Scientist: How can one binder suit a surface where oily and aromatic side chains lie among lysines, arginines and glutamates? That is the problem posed by the strands and adjoining loop of this site on small ribosomal subunit protein bS6, from an Omnitrophica bacterium.

The target sequence is: MNNYEAIFIIKSDKEENIEKAINQITKNVTDNKGKVLKTEKWGNKRLAYPIKKHKEGAYIKLNFSLDPLQVVKLDKACKLISGILRALIIKK

The starting binder, a nanobody (VHH), is: EVQLQASGGGLVQAGGSLRLSCAASRSLSDFIEMGWYRQAPGKQRELVASIDLANYTYYPDSVKGRFAISRDNAENTVYLQMNSLKPEDTAVYYCNTLPPYEPDFWGQGTQVTVSS

Folding the sequences together gives this model.
């Protein structure tokens, strides 16, 4: 089990999409036997370039623990979530 | 508060190269994303390069293959290597950083002039 930090950029055009995406991310972590340690909402921010025609997005930082062998599976699962513009997973 | 000091601009002939530097007063690991923008007289400011915490880089088509962004975390400095410069690259170049809990920060610009 290692500690990870991930940054997600979520579509911010509807508030319900932000909460839905956070719930889906959390479920993906627990489905892969991980544990969410902290969730931080950094608010809506301008993007340096448009992503899927969006010029801004809601930034979420997630701290979690996960078996390193499951990180690729988690990353792939999170990238299938339609409300996520971008996901960045960083080993702590 | 973050201070960003951009340097390395100047006059260069078309086809030449320049390397811009942007020194930050804070660790680069504190920023989600860092980037270079440019603004020519009478035009809107535009992104020319960005780099994130995972070292993913982005370039618009107008500079792709000619410009390269990089960072040196030990020196708290972000670089823009500009090759095969064209007169249309003439602009003031600005660096920018995006922290998690604060608005983004902008450096003072450095002038790049490309003569034909």
């Amino acid at each position: 089990m290692n500690n990870y930090e991930a940054i997600f950029i979520i579509k911010s055009d509807k508030e319900e999409n932000i909460e839905k995406a956070i719930n889906q991310i959390t479920k993906n972590v627990t489905d892969n036997k991980g544990k969410v340690l902290k969730t931080e909402k950094w608010g809506n921010k301008r993007l340096a370039y448009p992503i899927k025609k969006h010029k801004e997005g809601a930034y979420i930082k997630l701290n979690f623990s996960l078996d390193p062998l499951q990180v690729v599976k988690l990353d792939k699962a999170c990238k299938l979530i339609s409300g996520i513009l971008r996901a960045l997973i960083i080993k702590k | 508060e973050v201070q960003l000091q951009a340097s390395g601009g100047g006059l260069v002939q078309a086809g030449g190269s320049l390397r811009l530097s942007c020194a930050a007063s804070r660790s680069l690991s504190d920023f989600i994303e860092m980037g270079w923008y440019r603004q020519a007289p009478g035009k809107q400011r535009e992104l020319v390069a960005s780099i994130d915490l995972a070292n993913y880089t982005y370039y618009p088509d107008s500079v792709k293959g000619r410009f390269a962004i990089s960072r040196d975390n030990a020196e708290n400095t972000v670089y823009l290597q500009m090759n095969s410069l064209k007169p249309e690259d003439t602009a003031v170049y600005y660096c920018n950083t995006l922290p998690p809990y604060e608005p983004d920060f902008w450096g003072q610009g450095t002038q790049v002039t490309v003569s034909s």

Colleague: All structures and outcomes here are computed predictions, and experiments might show something different. Numbering is sequential along each chain, with no antibody scheme.

At the start, binder Ile32 in CDR1 rests against target Trp42, Lys45 and Tyr59. CDR2 meets target Tyr49, Arg86, Leu88 and Ile90, while CDR3 engages Glu40, Trp42, Lys45 and Arg46. The framework also reaches target Arg46, Ala48 and Tyr49. Every substitution is in the binder.

Scientist: The first candidate carries p.Glu33Gln and p.Pro100Arg. What happens?

Colleague: Predicted binding is about the same, so the starting sequence remains the working design. Gln33 settles against target Ala48, which the glutamate only grazed. Arg100 keeps proline's contact with target Trp42 and adds a salt bridge to Glu5. However, binder positions 99 and 100 lose their backbone hydrogen bonds to target Lys45, and binder Tyr101 loses its bond to Trp42. Gains and losses may cancel.

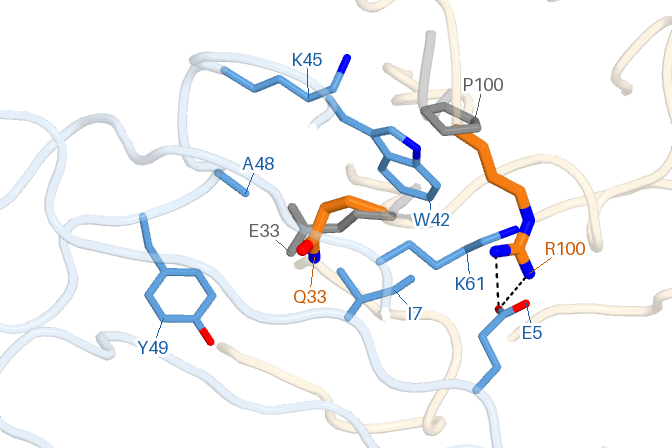
The substitutions p.Pro100Arg and p.Glu33Gln, with old side chains gray, new ones orange, and target residues including Glu5, Trp42, Lys45 and Ala48 blue. Throughout, dashed lines are the polar contacts of just the one model drawn; the text counts only contacts that most of the models share.

Scientist: What about p.Ala54Leu with p.Pro100Arg?

Colleague: Predicted binding is weaker. Originally, Ala54 in CDR2 just brushes target Leu88, and Pro100 in CDR3 contacts target Trp42 and Lys45. Both replacements are bulkier, but this candidate cannot be placed reliably, so contacts cannot explain the decline.

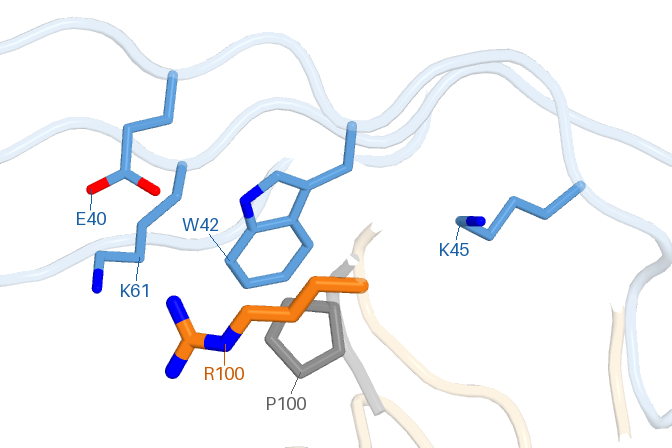
The p.Pro100Arg substitution beside target Glu40, Trp42, Lys45 and Lys61.

Scientist: And p.Ala54Leu with p.Asp104Glu?

Colleague: This pair gives stronger predicted binding and becomes the working design. Leu54 lies against target Leu88 and Ile90, a hydrophobic patch that alanine hardly reached. Glu104 in CDR3 preserves the aspartate's salt bridge to target Arg46 with a longer side chain. Burying more nonpolar surface is a plausible benefit, though either substitution could contribute.

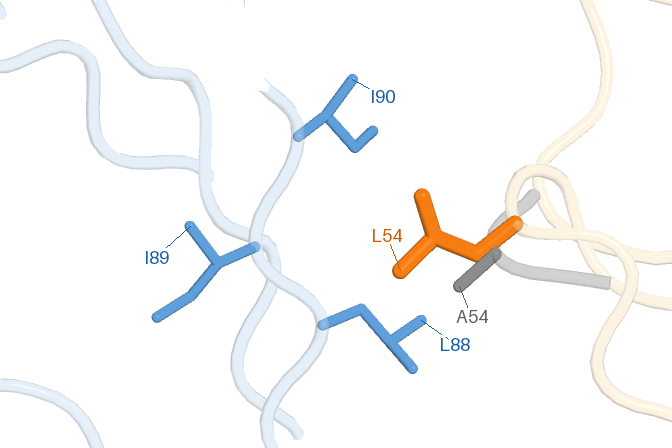
The p.Ala54Leu substitution with target Leu88, Ile89 and Ile90.

Scientist: What comes of p.Leu54Pro and p.Pro100Leu?

Colleague: Predicted binding is much weaker, with no dependable pose. Proline at 54 removes the leucine that met target Leu88 and Ile90 and restricts the backbone, while leucine at 100 frees a backbone that bonded to target Lys45. Either might disturb its loop, and neither is kept.

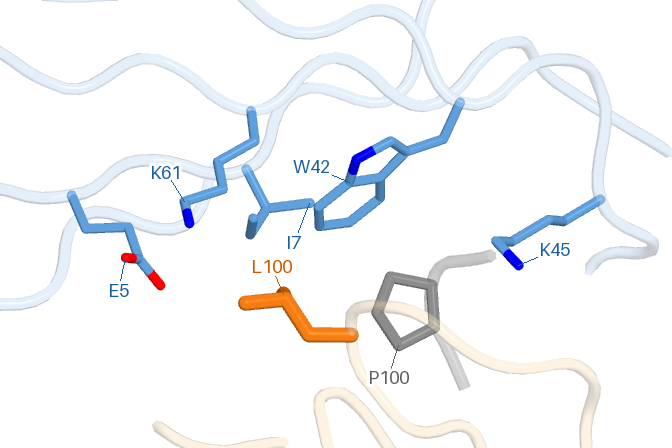
The p.Pro100Leu substitution near target Ile7, Trp42 and Lys45.

Scientist: What do p.Glu33Gln and p.Leu53Ile do?

Colleague: Predicted binding is stronger, and both are carried forward. Where glutamate made little contact, Gln33 in CDR1 hydrogen-bonds to the target backbone at Arg46 and Ala48. Its amide can donate hydrogen bonds, which a carboxylate cannot, although these bonds are absent from the first candidate and so seem to depend on context. Ile53 in CDR2 keeps leucine's contact with target Ile7 and trades Ile90 for Trp42.

Binder Leu54 also leaves target Ile90, picking up Ile7, Ile9 and Arg86. The new bonds and packing may outweigh the loss of binder Asp52's salt bridge to target Arg86 and binder Leu47's contact with target Tyr49. The working design now carries Gln33, Ile53, Leu54 and Glu104.

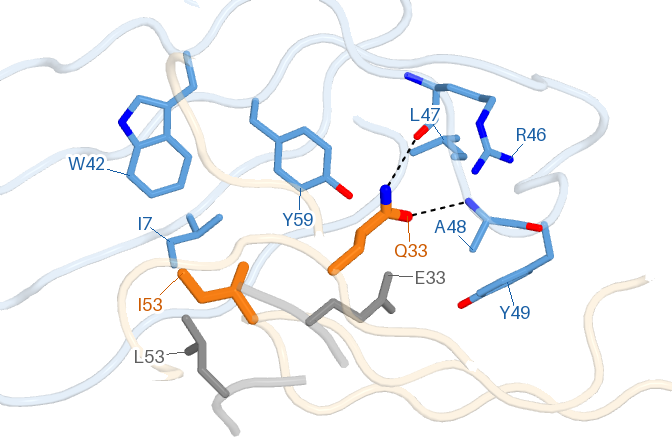
The p.Glu33Gln and p.Leu53Ile substitutions among target Ile7, Trp42, Arg46 and Ala48.

Scientist: How do p.Ile32Phe and p.Pro100Val fare?

Colleague: Predicted binding is far weaker. Phe32 retains target Lys45 and Tyr59 but loses Trp42, whereas Val100 keeps proline's contacts. Hydrogen bonds from binder Tyr37 to target Arg46 and binder Tyr101 to target Glu40 disappear, suggesting that the new shapes unsettle their neighbours.

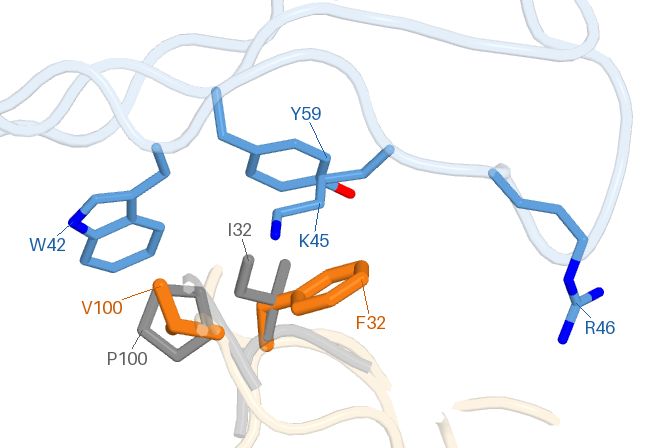
The p.Ile32Phe and p.Pro100Val substitutions with target Trp42, Lys45, Arg46 and Tyr59.

Scientist: What about p.Leu54Lys and p.Tyr56Trp?

Colleague: They weaken predicted binding. Lys54 gives up target Ile7 and Ile9, lying against Leu88 and Ile90 and bonding to the backbone of Ile89. Trp56, also in CDR2, keeps target Arg86 and adds Tyr49. Binder Ile53 loses target Ile7 and Trp42, which may cost more than the additions repay.

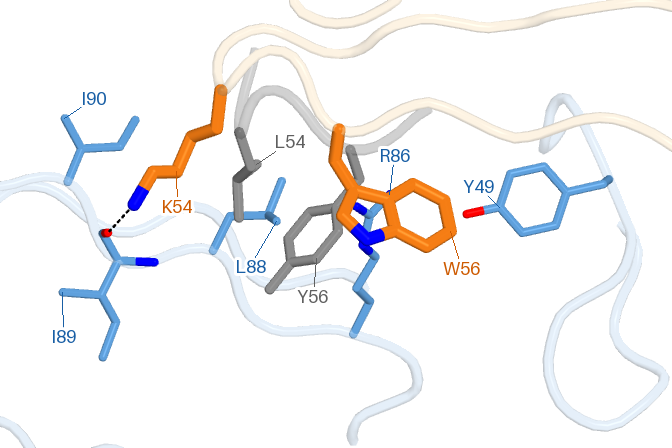
The p.Leu54Lys and p.Tyr56Trp substitutions near target Tyr49, Arg86, Leu88 and Ile90, with the old binder laid onto the new pose.

Scientist: And p.Leu54Gly with p.Tyr101Phe?

Colleague: Predicted binding is essentially unchanged, and the working design stays. Glycine loses nearly all of leucine's packing. Phe101 in CDR3 still rests on target Trp42, without tyrosine's hydrogen bonds to Glu40 and Trp42. Regained contacts, including binder Asp52's salt bridge to target Arg86, may compensate.

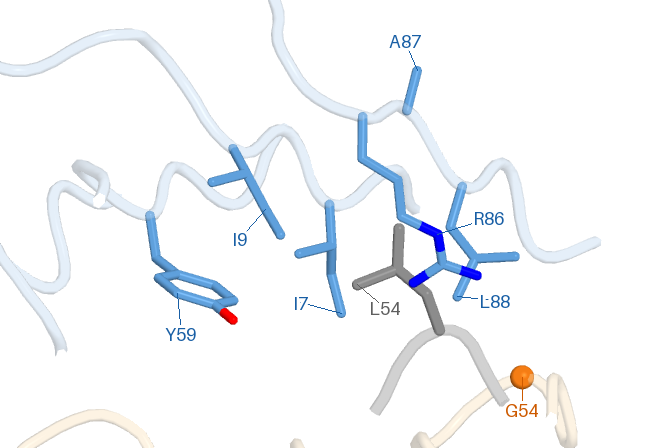
The p.Leu54Gly substitution with target Ile7, Ile9, Arg86 and Leu88.

Scientist: What follows from p.Ile32Asn and p.Tyr56Trp?

Colleague: Much weaker predicted binding. Asn32 meets target Trp42 and Tyr59 but no longer Lys45, while Trp56 stays on target Arg86. Binder Tyr101 loses its hydrogen bonds. A polar amide may suit these aromatic surroundings poorly, although tryptophan could share the blame.

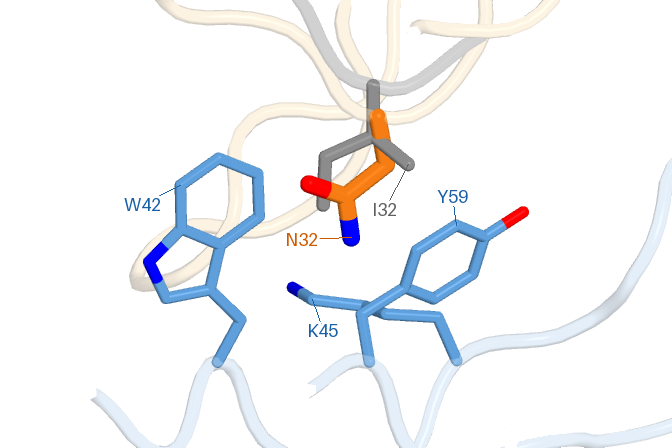
The p.Ile32Asn substitution beside target Trp42, Lys45 and Tyr59.

Scientist: How about p.Tyr56Ala with p.Glu102Asp?

Colleague: Binding is predicted to be weaker. Alanine scarcely reaches target Arg86, where the tyrosine rested. Asp102 gains a backbone hydrogen bond to target Lys45, but that may not offset the missing ring and binder Ile53's lost packing.

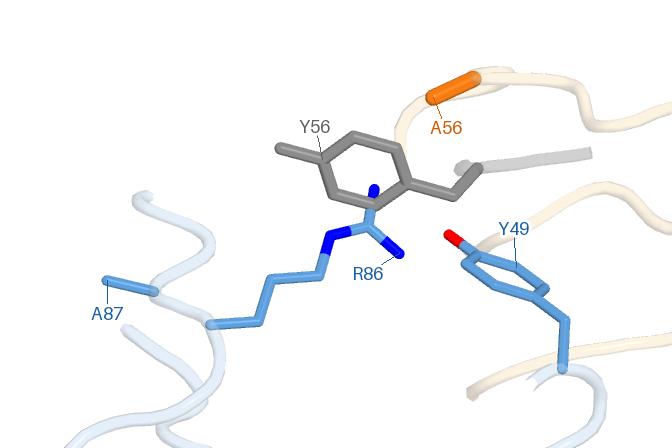
The p.Tyr56Ala substitution near target Tyr49, Arg86 and Ala87.

Scientist: What do p.Ile53Leu and p.Glu102Pro do?

Colleague: They make predicted binding far weaker, and the placement is uncertain. Ile53 had contacted target Ile7 and Trp42, while Glu102 only skimmed target Lys45. Earlier designs accommodate Leu53, so proline distorting CDR3 is a reasonable but unproven explanation.

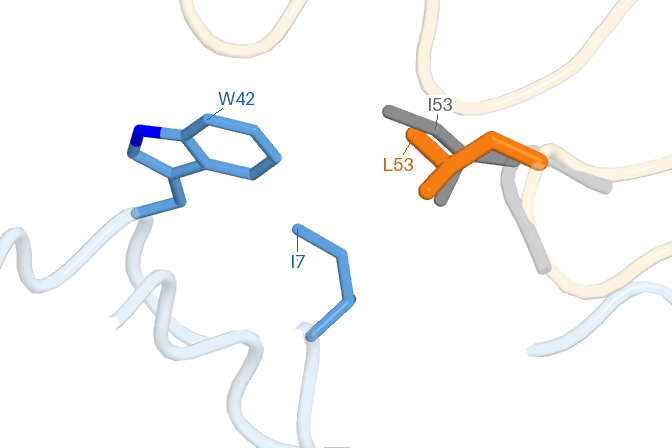
The p.Ile53Leu substitution with target Ile7 and Trp42.

Scientist: And p.Tyr56Leu with p.Leu98Phe?

Colleague: Predicted binding is much weaker. Leu56 still touches target Arg86, and Phe98 in CDR3 keeps target Lys45 while adding Arg46. Binder Leu54 loses target Ala87, but these small differences do not explain so large a decline.

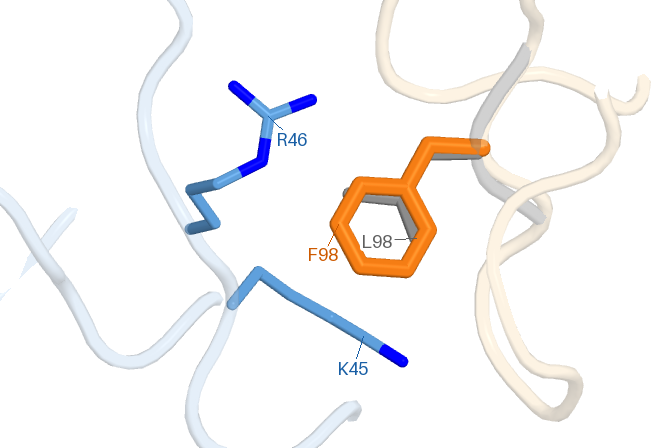
The p.Leu98Phe substitution beside target Lys45 and Arg46.

Scientist: What happens with p.Ile53Val and p.Tyr56Gln?

Colleague: This candidate also has far weaker predicted binding. The shorter Val53 reaches target Ile7 but misses Trp42. Gln56 remains against target Arg86, though without a ring to lie along the arginine. Both changes may thin the packing.

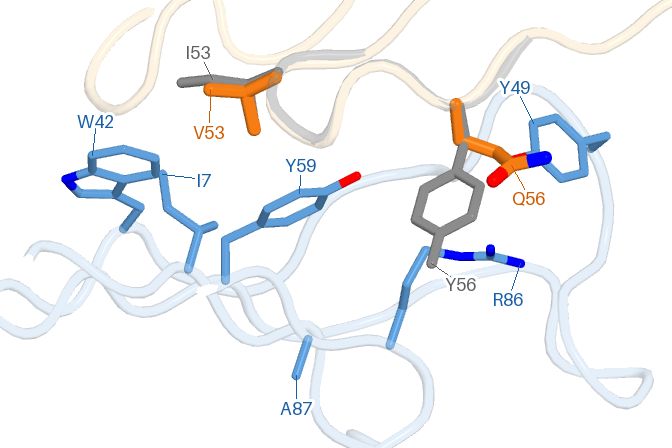
The p.Ile53Val and p.Tyr56Gln substitutions among target Ile7, Trp42, Tyr49 and Arg86.

Scientist: How do p.Ile53Trp and p.Tyr101Ala compare?

Colleague: Predicted binding becomes much weaker. Trp53 keeps target Ile7 but exchanges Trp42 for Ile90, and binder Leu54 loses target Ile7 and Ile9. Ala101 loses tyrosine's contacts with target Glu40 and Trp42. Uncovering Trp42 at both positions is a likely cost.

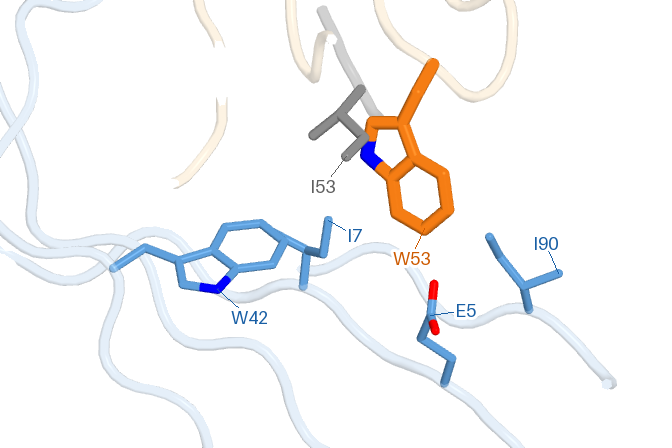
The p.Ile53Trp substitution with target Glu5, Ile7, Trp42 and Ile90.

Scientist: What about p.Thr57Ile and p.Pro100Arg?

Colleague: Predicted binding is stronger, and both enter the working design. The contacts do not show why. Neither residue at 57, in CDR2, touches the target consistently. Arg100 keeps proline's packing against target Trp42 and backbone bond to Lys45, yet brings a positive charge near target Lys61. Earlier candidates with Arg100 bring no gain, so its effect may depend on context, or Ile57 may help indirectly.

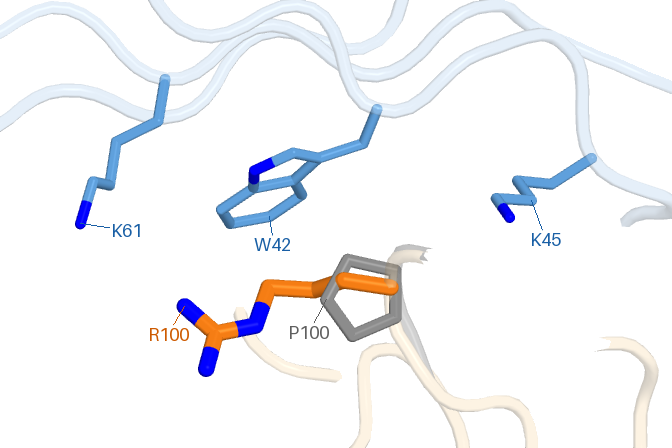
The p.Pro100Arg substitution near target Trp42, Lys45 and Lys61.

Scientist: And p.Asp52Tyr with p.Arg100Ile?

Colleague: Far weaker binding is predicted, with no trustworthy pose. In the working design, Asp52 in CDR2 has no persistent target contact, while Arg100 meets target Trp42 and Lys45. A bulky ring or a branched side chain might reshape the loops, but that is conjecture.

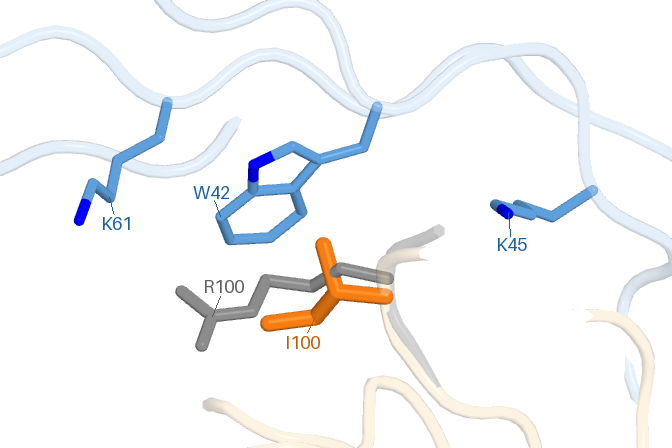
The p.Arg100Ile substitution beside target Trp42, Lys45 and Lys61, with the candidate laid onto the earlier design's pose.

Scientist: What do p.Ile53Glu and p.Leu54Glu give?

Colleague: Much weaker predicted binding, again without a reliable placement. The original side chains cover target Ile7, Ile9, Trp42 and Leu88. Burying neighbouring carboxylates there would probably be costly, even with target Arg86 nearby.

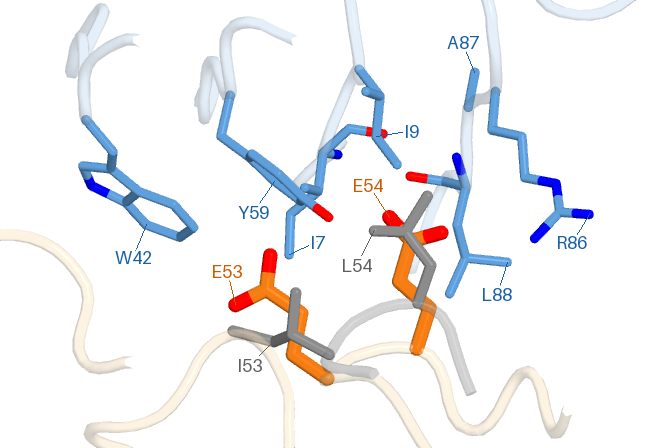
The p.Ile53Glu and p.Leu54Glu substitutions near target Ile7, Ile9, Trp42 and Leu88, with the candidate laid onto the earlier design's pose.

Scientist: Which design is best overall?

Colleague: The one carrying p.Glu33Gln, p.Leu53Ile, p.Ala54Leu, p.Thr57Ile, p.Pro100Arg and p.Asp104Glu. Its predicted binding is far stronger than at the start, with moderate confidence in the interface.

Its sequence is: EVQLQASGGGLVQAGGSLRLSCAASRSLSDFIQMGWYRQAPGKQRELVASIDILNYIYYPDSVKGRFAISRDNAENTVYLQMNSLKPEDTAVYYCNTLPRYEPEFWGQGTQVTVSS

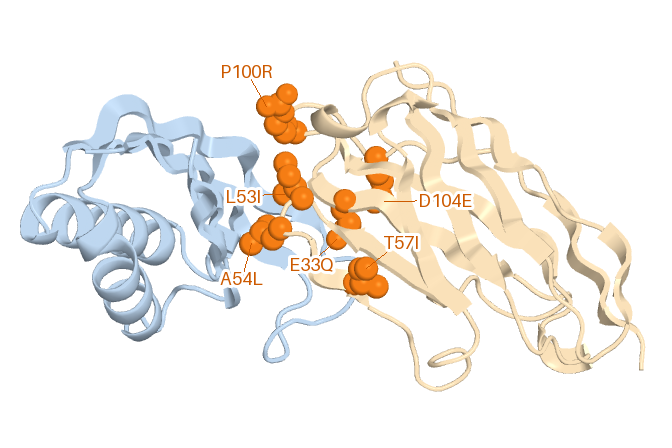
The whole final complex, with the target pale blue, the binder pale orange and side chains differing from the start as orange spheres.

Scientist: So what does this target want from a binder?

Colleague: The substitutions come in pairs, so preferences at single positions are inferences. The predictions favor aliphatic binder residues, Ile32, Ile53 and Leu54, over the patch around target Ile7, Trp42 and Leu88, although binder Gly54 is tolerated alongside Phe101. They favor binder Tyr56 against target Arg86, and an aromatic ring at binder position 101 against target Trp42.

Around that core, they favor binder Gln33 bonding to the target backbone, binder Tyr37 and an acidic residue at 104 engaging target Arg46, and binder Leu98 and the backbone at 100 meeting target Lys45. They disfavor candidates that put charges at binder positions 53 or 54, replace Ile32 or Tyr56, or introduce proline at 54 or 102.